Redesigning a minibinder against a DUF4276 family protein

The binder covers a patch of its target, a DUF4276 family protein from the Terrabacteria group, where a stretch rich in charged residues lies near a strand and the end of a helix. Every structure and binding verdict here is a prediction drawn from a modeled interface, not a measurement.

Target sequence: MSPVRIYVEGGGDGRVGKSEVRKGFQEFFREFADVMPAVIPCGGRNQAYDDFRTALRKHPEAFVILLVDAEGPVLGDVSCRAYLKSREKWDLRDVDEDQVHLMVQAVEAWLIADPDAIAAFYGNGVNMNAIPTTRNPEDIPKDTLKSSLDNAGKHTQKRGYHEINHCPKILAAIRAAVVRERCAHCKALFDVLCRIVGIAKLPTAT

Starting binder, 72 residues: SDDEYENLSREEMENRARQLNVRIILLAANGLATPETIERLERKLREARRSKDLPDMRKQVAELRRMINALA

Predicted complex (target, then binder):
């Protein structure tokens, strides 16, 4: 029984895509192997919200988390609940702020945060000049993140960035320690996970 | 923040209290607090949920949340 349940946007409406997203996040969370979160890919963001709401009732012994793409910039100190209230009209007042997290501006920000993993994934022919390495990944719009990945990989055997096929595999390969140093909302999620499961400190990236 | 619970209904405060109960369960399961501390947290949660005065319930749940966060 997992102490944490994460309802995540992703995987499309098909069983295979959801299975791949689950595997990708499980590898991304490998630092929690002894207390691995249950990752539930829900497809679209409205389904993730609905399943999260259901889980709050059906899993009273688990810490339940909603994790979705922001789909835009999260400016200043706006909380994830306030952001989603404004954007999606989701009323989350009865849910603790530690239960609501964003991939800012999309999960692809986490993918590009570890350029070494991108280079290894695409291999021979990769164009690493297409990957922004000096910008805050959370400032990069979703379409730009995707085109950066596509341009990096388009002359490789993988022929660019194919979200359904590649996102889960890259997610499995990136180092969460590197990602959370560059992506504040990833750091916030990991801080919550550590607090809930009783891990005092995770390794820093070097 | 302390004003996070301002204007929450009784039902909404009950949802908040249920999530704090989950956190107490996990503190106990992970050995992050003594049995004595867990019993104290459980008593405070019951007292908060029994309060007939909604502003008082909000204050008690806010205090409990701070206590739980300090243990993590």

Each design makes one or two swaps in the running best, initially this starting binder, and only improvements carry forward.

If Q19E is made, binding is likely to be far poorer. Binder Q19, in helix 2, hydrogen-bonds to and rests against target Q99. The variant has no reliable placement, but nearby target aspartates may repel the new negative charge.

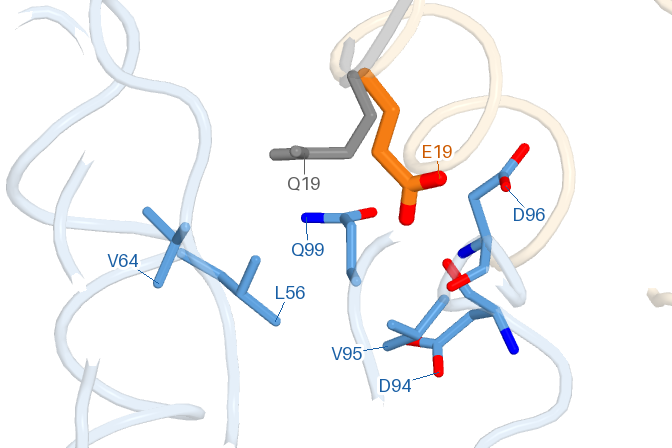
Q19E is overlaid on the earlier pose near target D94, D96 and Q99, with the old side chain gray, the new one orange and target residues blue. Throughout, dashed lines are the polar contacts of just the one model drawn; the description keeps to bonds found in a majority of the models.

As a variant of the running best, R16K is predicted to be a much weaker binder. Binder R16, in helix 2, hydrogen-bonds to the backbone of target R93 and V95. Lysine keeps the charge yet yields no convincing complex, suggesting that arginine's reach and multiple hydrogen-bond donors matter.

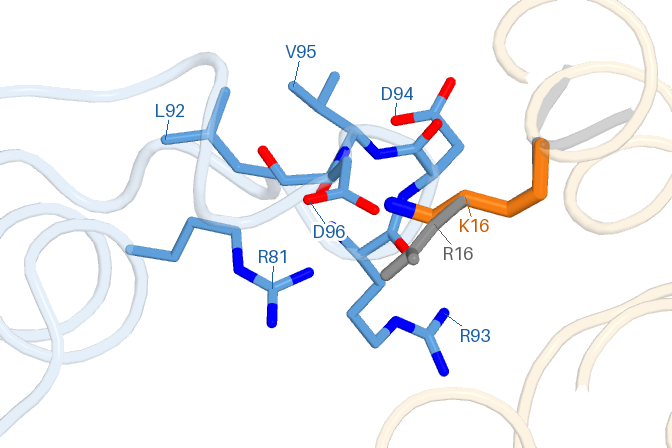
R16K is overlaid on the earlier pose near target R93, D94 and V95.

The binder with E4Q+L8K is expected to underperform the running best by far. Binder E4, in helix 1, forms a salt bridge with target R81, while binder loop residue L8 leans on target R93. The swaps remove a negative charge and add a positive one near these arginines. No dependable pose results, and their effects cannot be separated.

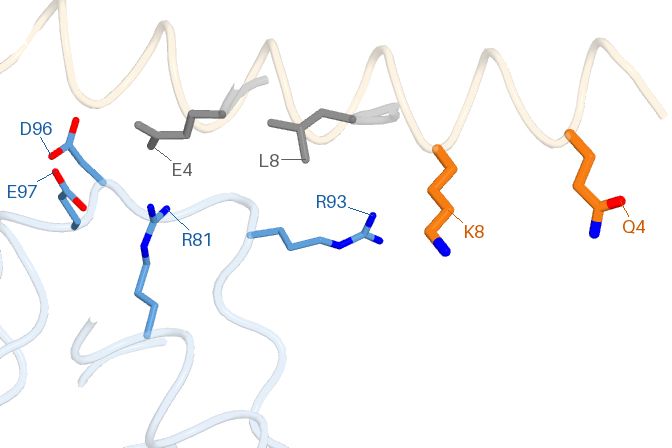
E4Q+L8K is overlaid on the earlier pose near target R81 and R93.

The R23M swap leaves predicted affinity about the same. Binder R23, in helix 2, lies against target F63 and I196, close to the like-charged target R195. Methionine touches target F63 and D96, while binder R16 loses a hydrogen bond. Relief from repulsion may offset that loss. R23 stays in the binder.

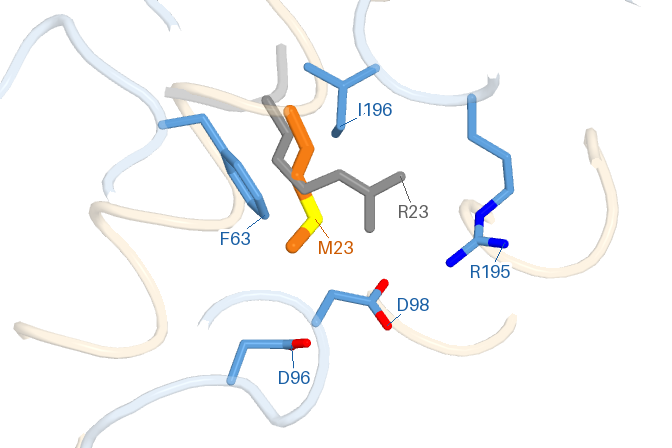
R23M is shown with target F63, D96, R195 and I196.

For I25K+L32R, computed binding is stronger than that of the running best. Binder position 25, in helix 2, makes no lasting target contact before or after. In a binder loop, L32 only grazes target G198, whereas R32 hydrogen-bonds to its backbone. That bond may help, though neither swap is tested alone. Both carry forward.

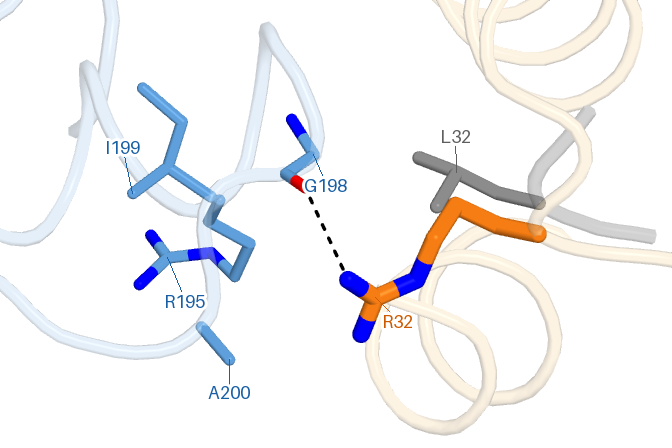
L32R is shown with target R195 and G198.

Relative to the running best, E4M is predicted to strongly disfavor complex formation. Methionine gives up the salt bridge to target R81 and finds no stable contact, and binder R16 and Q19 lose hydrogen bonds to the target backbone. The charge pair may therefore steady more than helix 1.

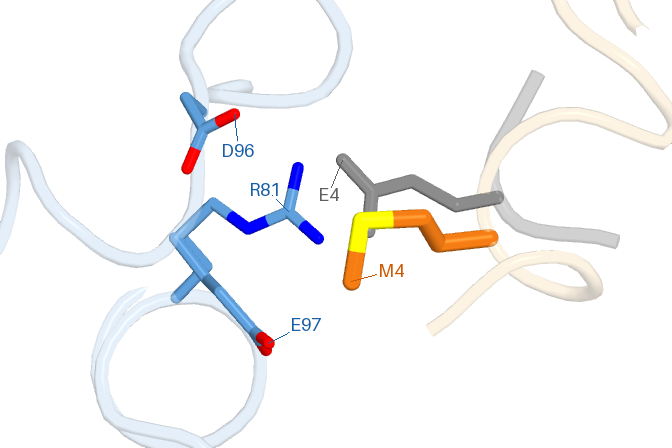
E4M is shown with target R81, D96 and E97.

If R65E is made, binding is likely to be much poorer. Binder R65, in helix 4, forms a salt bridge with target D96. Glutamate puts a like charge there instead, probably turning attraction into repulsion, and binder R23 and R32 lose contacts too.

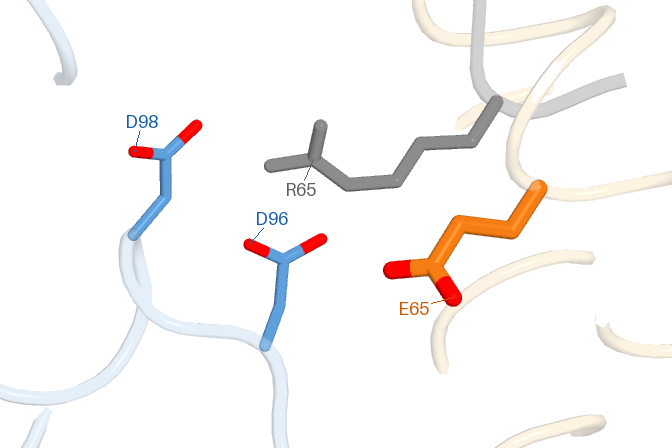
R65E is shown with target D96 and D98.

As a variant of the running best, N15H is modeled as a far weaker binder. In helix 2, both side chains touch and hydrogen-bond to target D94, so local contacts do not explain the drop. Binder Q19 loses its bonds to the backbone of target A62 and V64, hinting that the larger ring shifts the fit.

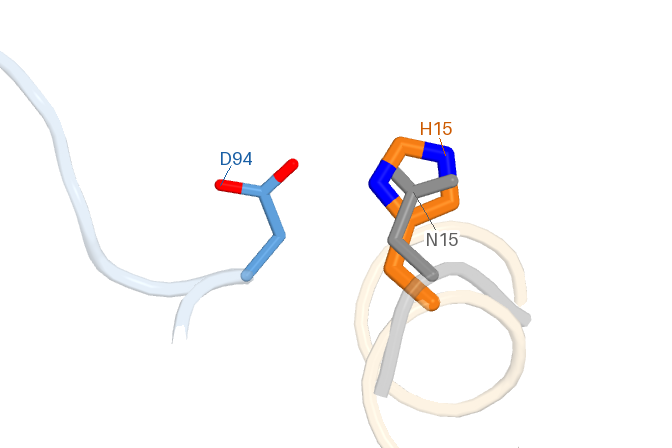
N15H is shown with target D94.

The binder with R16F is predicted to fall far short of the running best. Phenylalanine lies against target D94, V95 and D96 but cannot donate arginine's hydrogen bonds to the target backbone. Together with R16K, this suggests that neither bulk nor charge alone is enough.

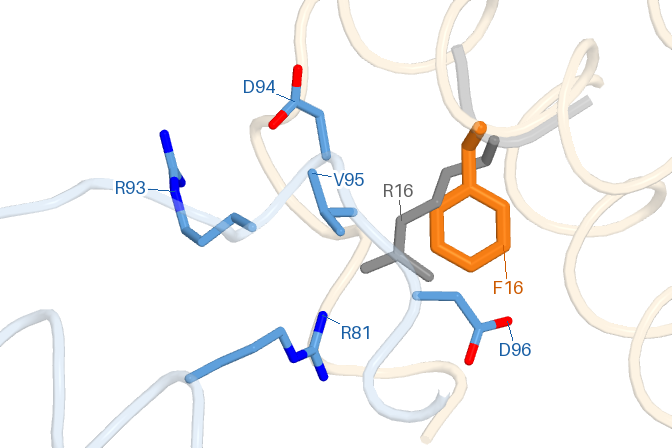
R16F is shown with target R93, D94, V95 and D96.

The E12K+L26N pair severely compromises predicted affinity. In helix 2, binder E12 touches target D94 near the like-charged D91, and binder L26 rests on target P3. Lysine might seem to suit those acids, while asparagine makes a nonpolar contact polar. With no trustworthy pose, this design cannot show which swap is responsible.

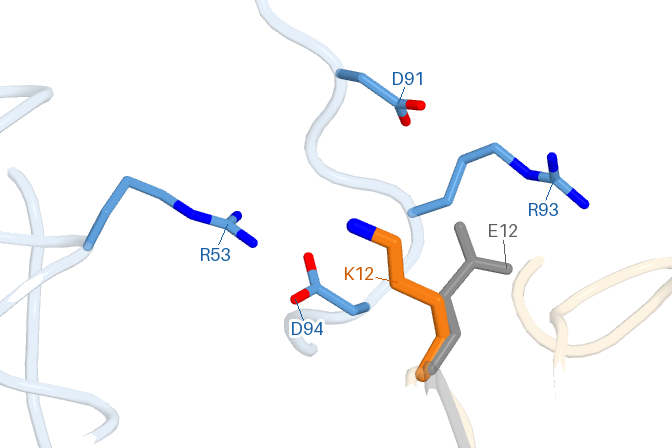
E12K is overlaid on the earlier pose near target D91, R93 and D94.

For V22P, modeled binding is stronger than that of the running best. Proline usually strains a helix, yet here in helix 2 it keeps valine's contacts with target E61, A62 and F63. Binder E12 and R16 gain packing against target R93 and D96, respectively, while binder Q19 and R32 lose hydrogen bonds. The helix may settle differently, though these mixed changes do not clearly explain the gain. V22P carries forward.

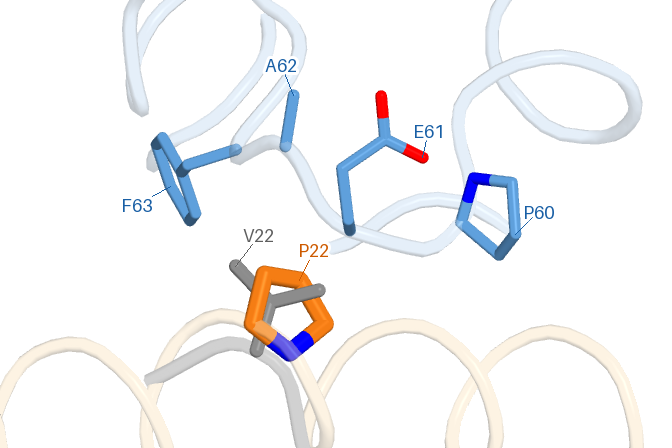
V22P is shown with target E61, A62 and F63.

Relative to the running best, E12Q seems to leave predicted complex formation about the same. Glutamine still touches target D94, but drops both a salt bridge to target R93 and a like-charge approach to target D91. The two effects may cancel. The binder keeps E12.

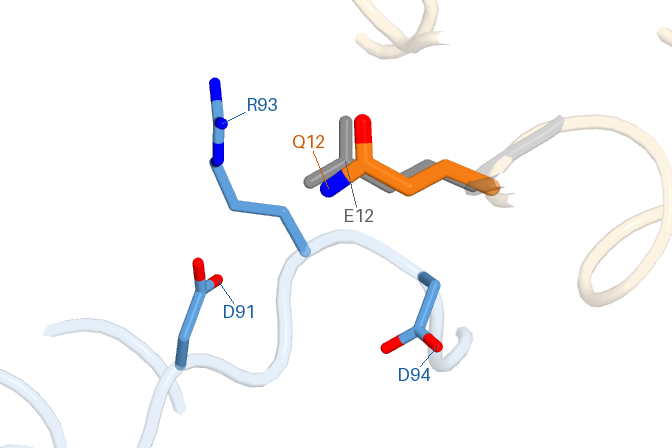
E12Q is shown with target D91, R93 and D94.

If L26F is made, binding is likely to be comparable. Leucine touches target P3 and I196, and the ring also reaches target S2, V4 and V197. Wider contact brings no evident gain, so leucine may already cover what matters, and it stays.

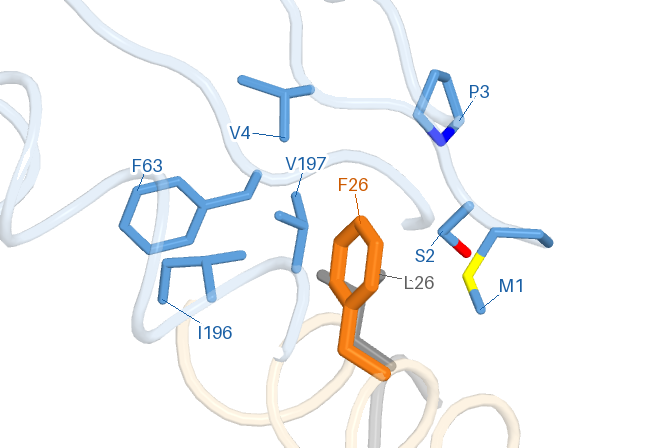
L26F is shown with target S2, P3, V4, I196 and V197.

As a variant of the running best, N15D is expected to bind far more weakly. Asparagine can donate a hydrogen bond to target D94, whereas the similarly sized aspartate cannot and would set acid against acid. That may be why no clear binding pose emerges.

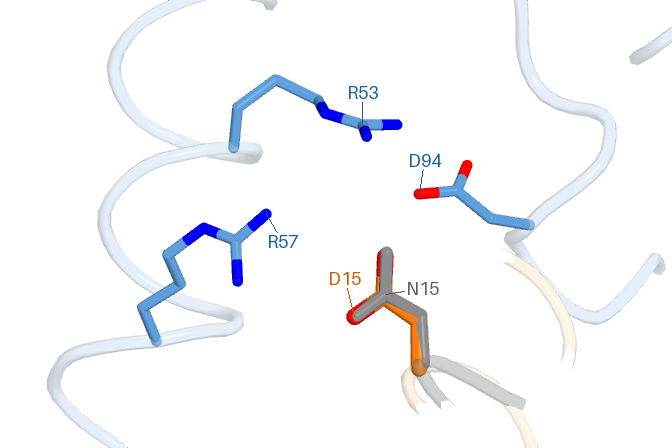
N15D is overlaid on the earlier pose near target R53, R57 and D94.

The binder with N69R is predicted to outbind the running best. In helix 4, asparagine only brushes target R195, while arginine forms a salt bridge with target D98. Binder R23 also gains bridges to target D96 and D98, and binder N30 bonds to the backbone of target I196. These gains apparently outweigh the like charge of target R195 and some lost packing at binder L26. N69R carries forward.

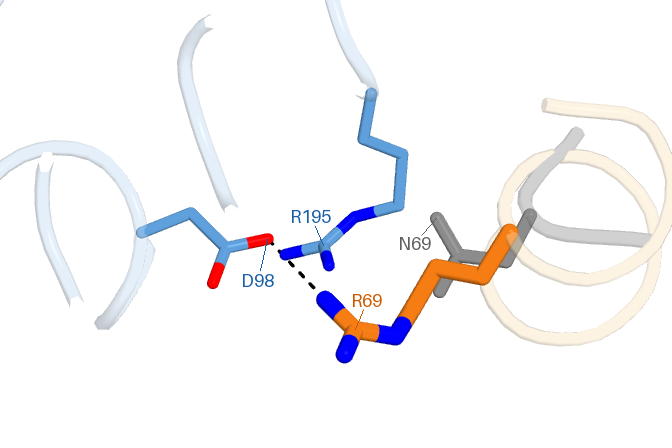
N69R is shown with target D98 and R195.

The L26N swap sharply reduces computed affinity. Leucine rests on target P3, and the variant finds no credible pose. Since phenylalanine is tolerated, this site probably needs a nonpolar side chain. L26N could thus account for the earlier E12K+L26N result, although the effect of E12K remains unknown.

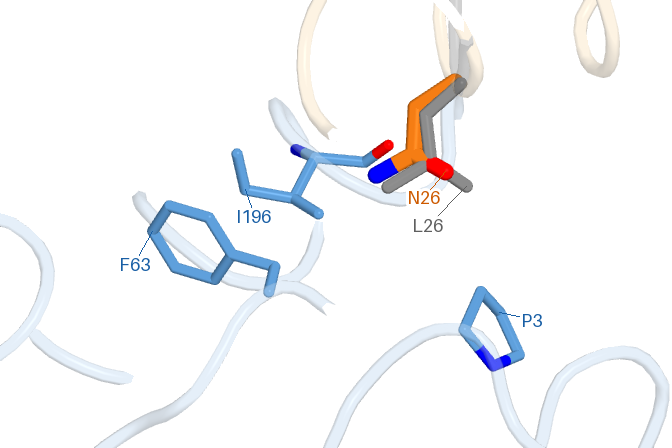
L26N is overlaid on the earlier pose near target P3, F63 and I196.

For R65Y, predicted binding is weaker than that of the running best. Binder R65 now forms salt bridges with target D96, E97 and D98. Tyrosine merely lies against target D96, and a neutral ring seems a poor substitute for that charge pairing.

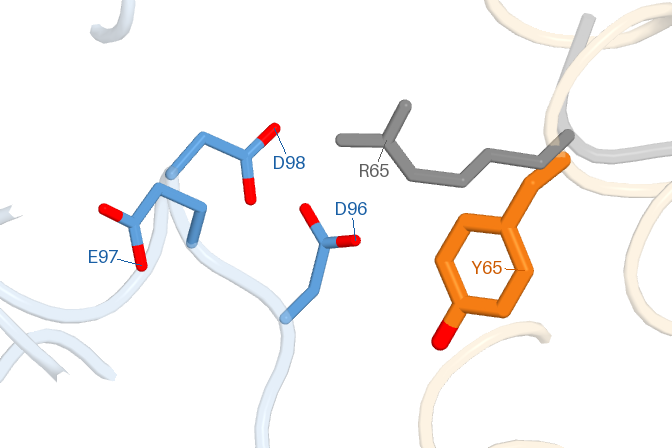
R65Y is shown with target D96, E97 and D98.

Relative to the running best, R65L is expected to disfavor complex formation. Leucine loses the same salt bridges and scarcely reaches target D96. Binder R69 picks up a bridge to that aspartate, apparently without making up the loss.

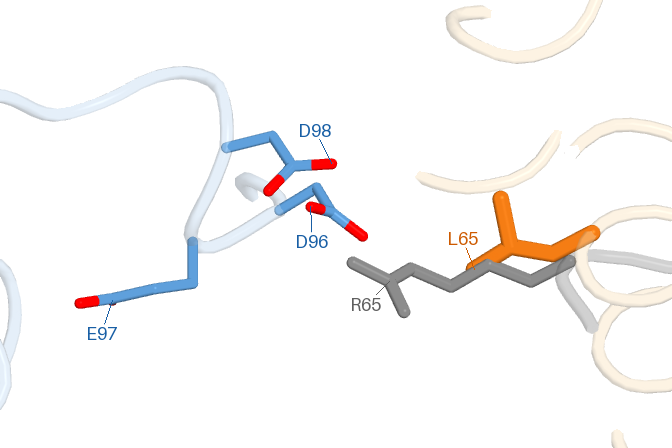
R65L is shown with target D96, E97 and D98.

The best design overall is V22P+I25K+L32R+N69R. It is predicted to bind far better than the start, and its interface is modeled with confidence.

Final sequence: SDDEYENLSREEMENRARQLNPRIKLLAANGRATPETIERLERKLREARRSKDLPDMRKQVAELRRMIRALA

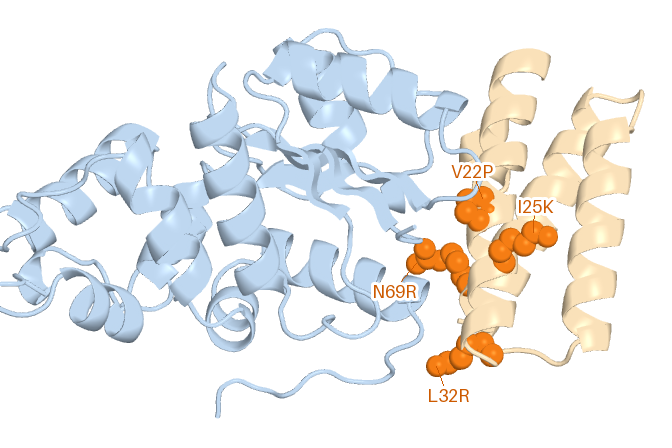
The final complex shows the target in pale blue and the binder in pale orange, with the side chains that differ from the start as orange spheres.

The predictions favor a binder that meets the target's acidic D96, E97 and D98 with arginines, at binder positions 65 and 69. Binder R23 joins them, although methionine is tolerated there in the starting design. Along target R93 to Q99, they favor specific hydrogen-bonding groups at binder N15, R16 and Q19, with an acid at binder position 4 facing target R81.

Elsewhere, the models prefer nonpolar side chains: proline at binder position 22 against target A62 and F63, and leucine or phenylalanine at binder position 26 against target P3. Binder K25 and R32 are supported only as a pair, and neither holds a steady contact in the final complex. Binder position 12 accepts glutamate or glutamine.

In the binder, the predictions argue against acids at 15, 19 or 65, neutral replacements at 4 or 65, histidine at 15, asparagine at 26, and replacing R16, even with lysine.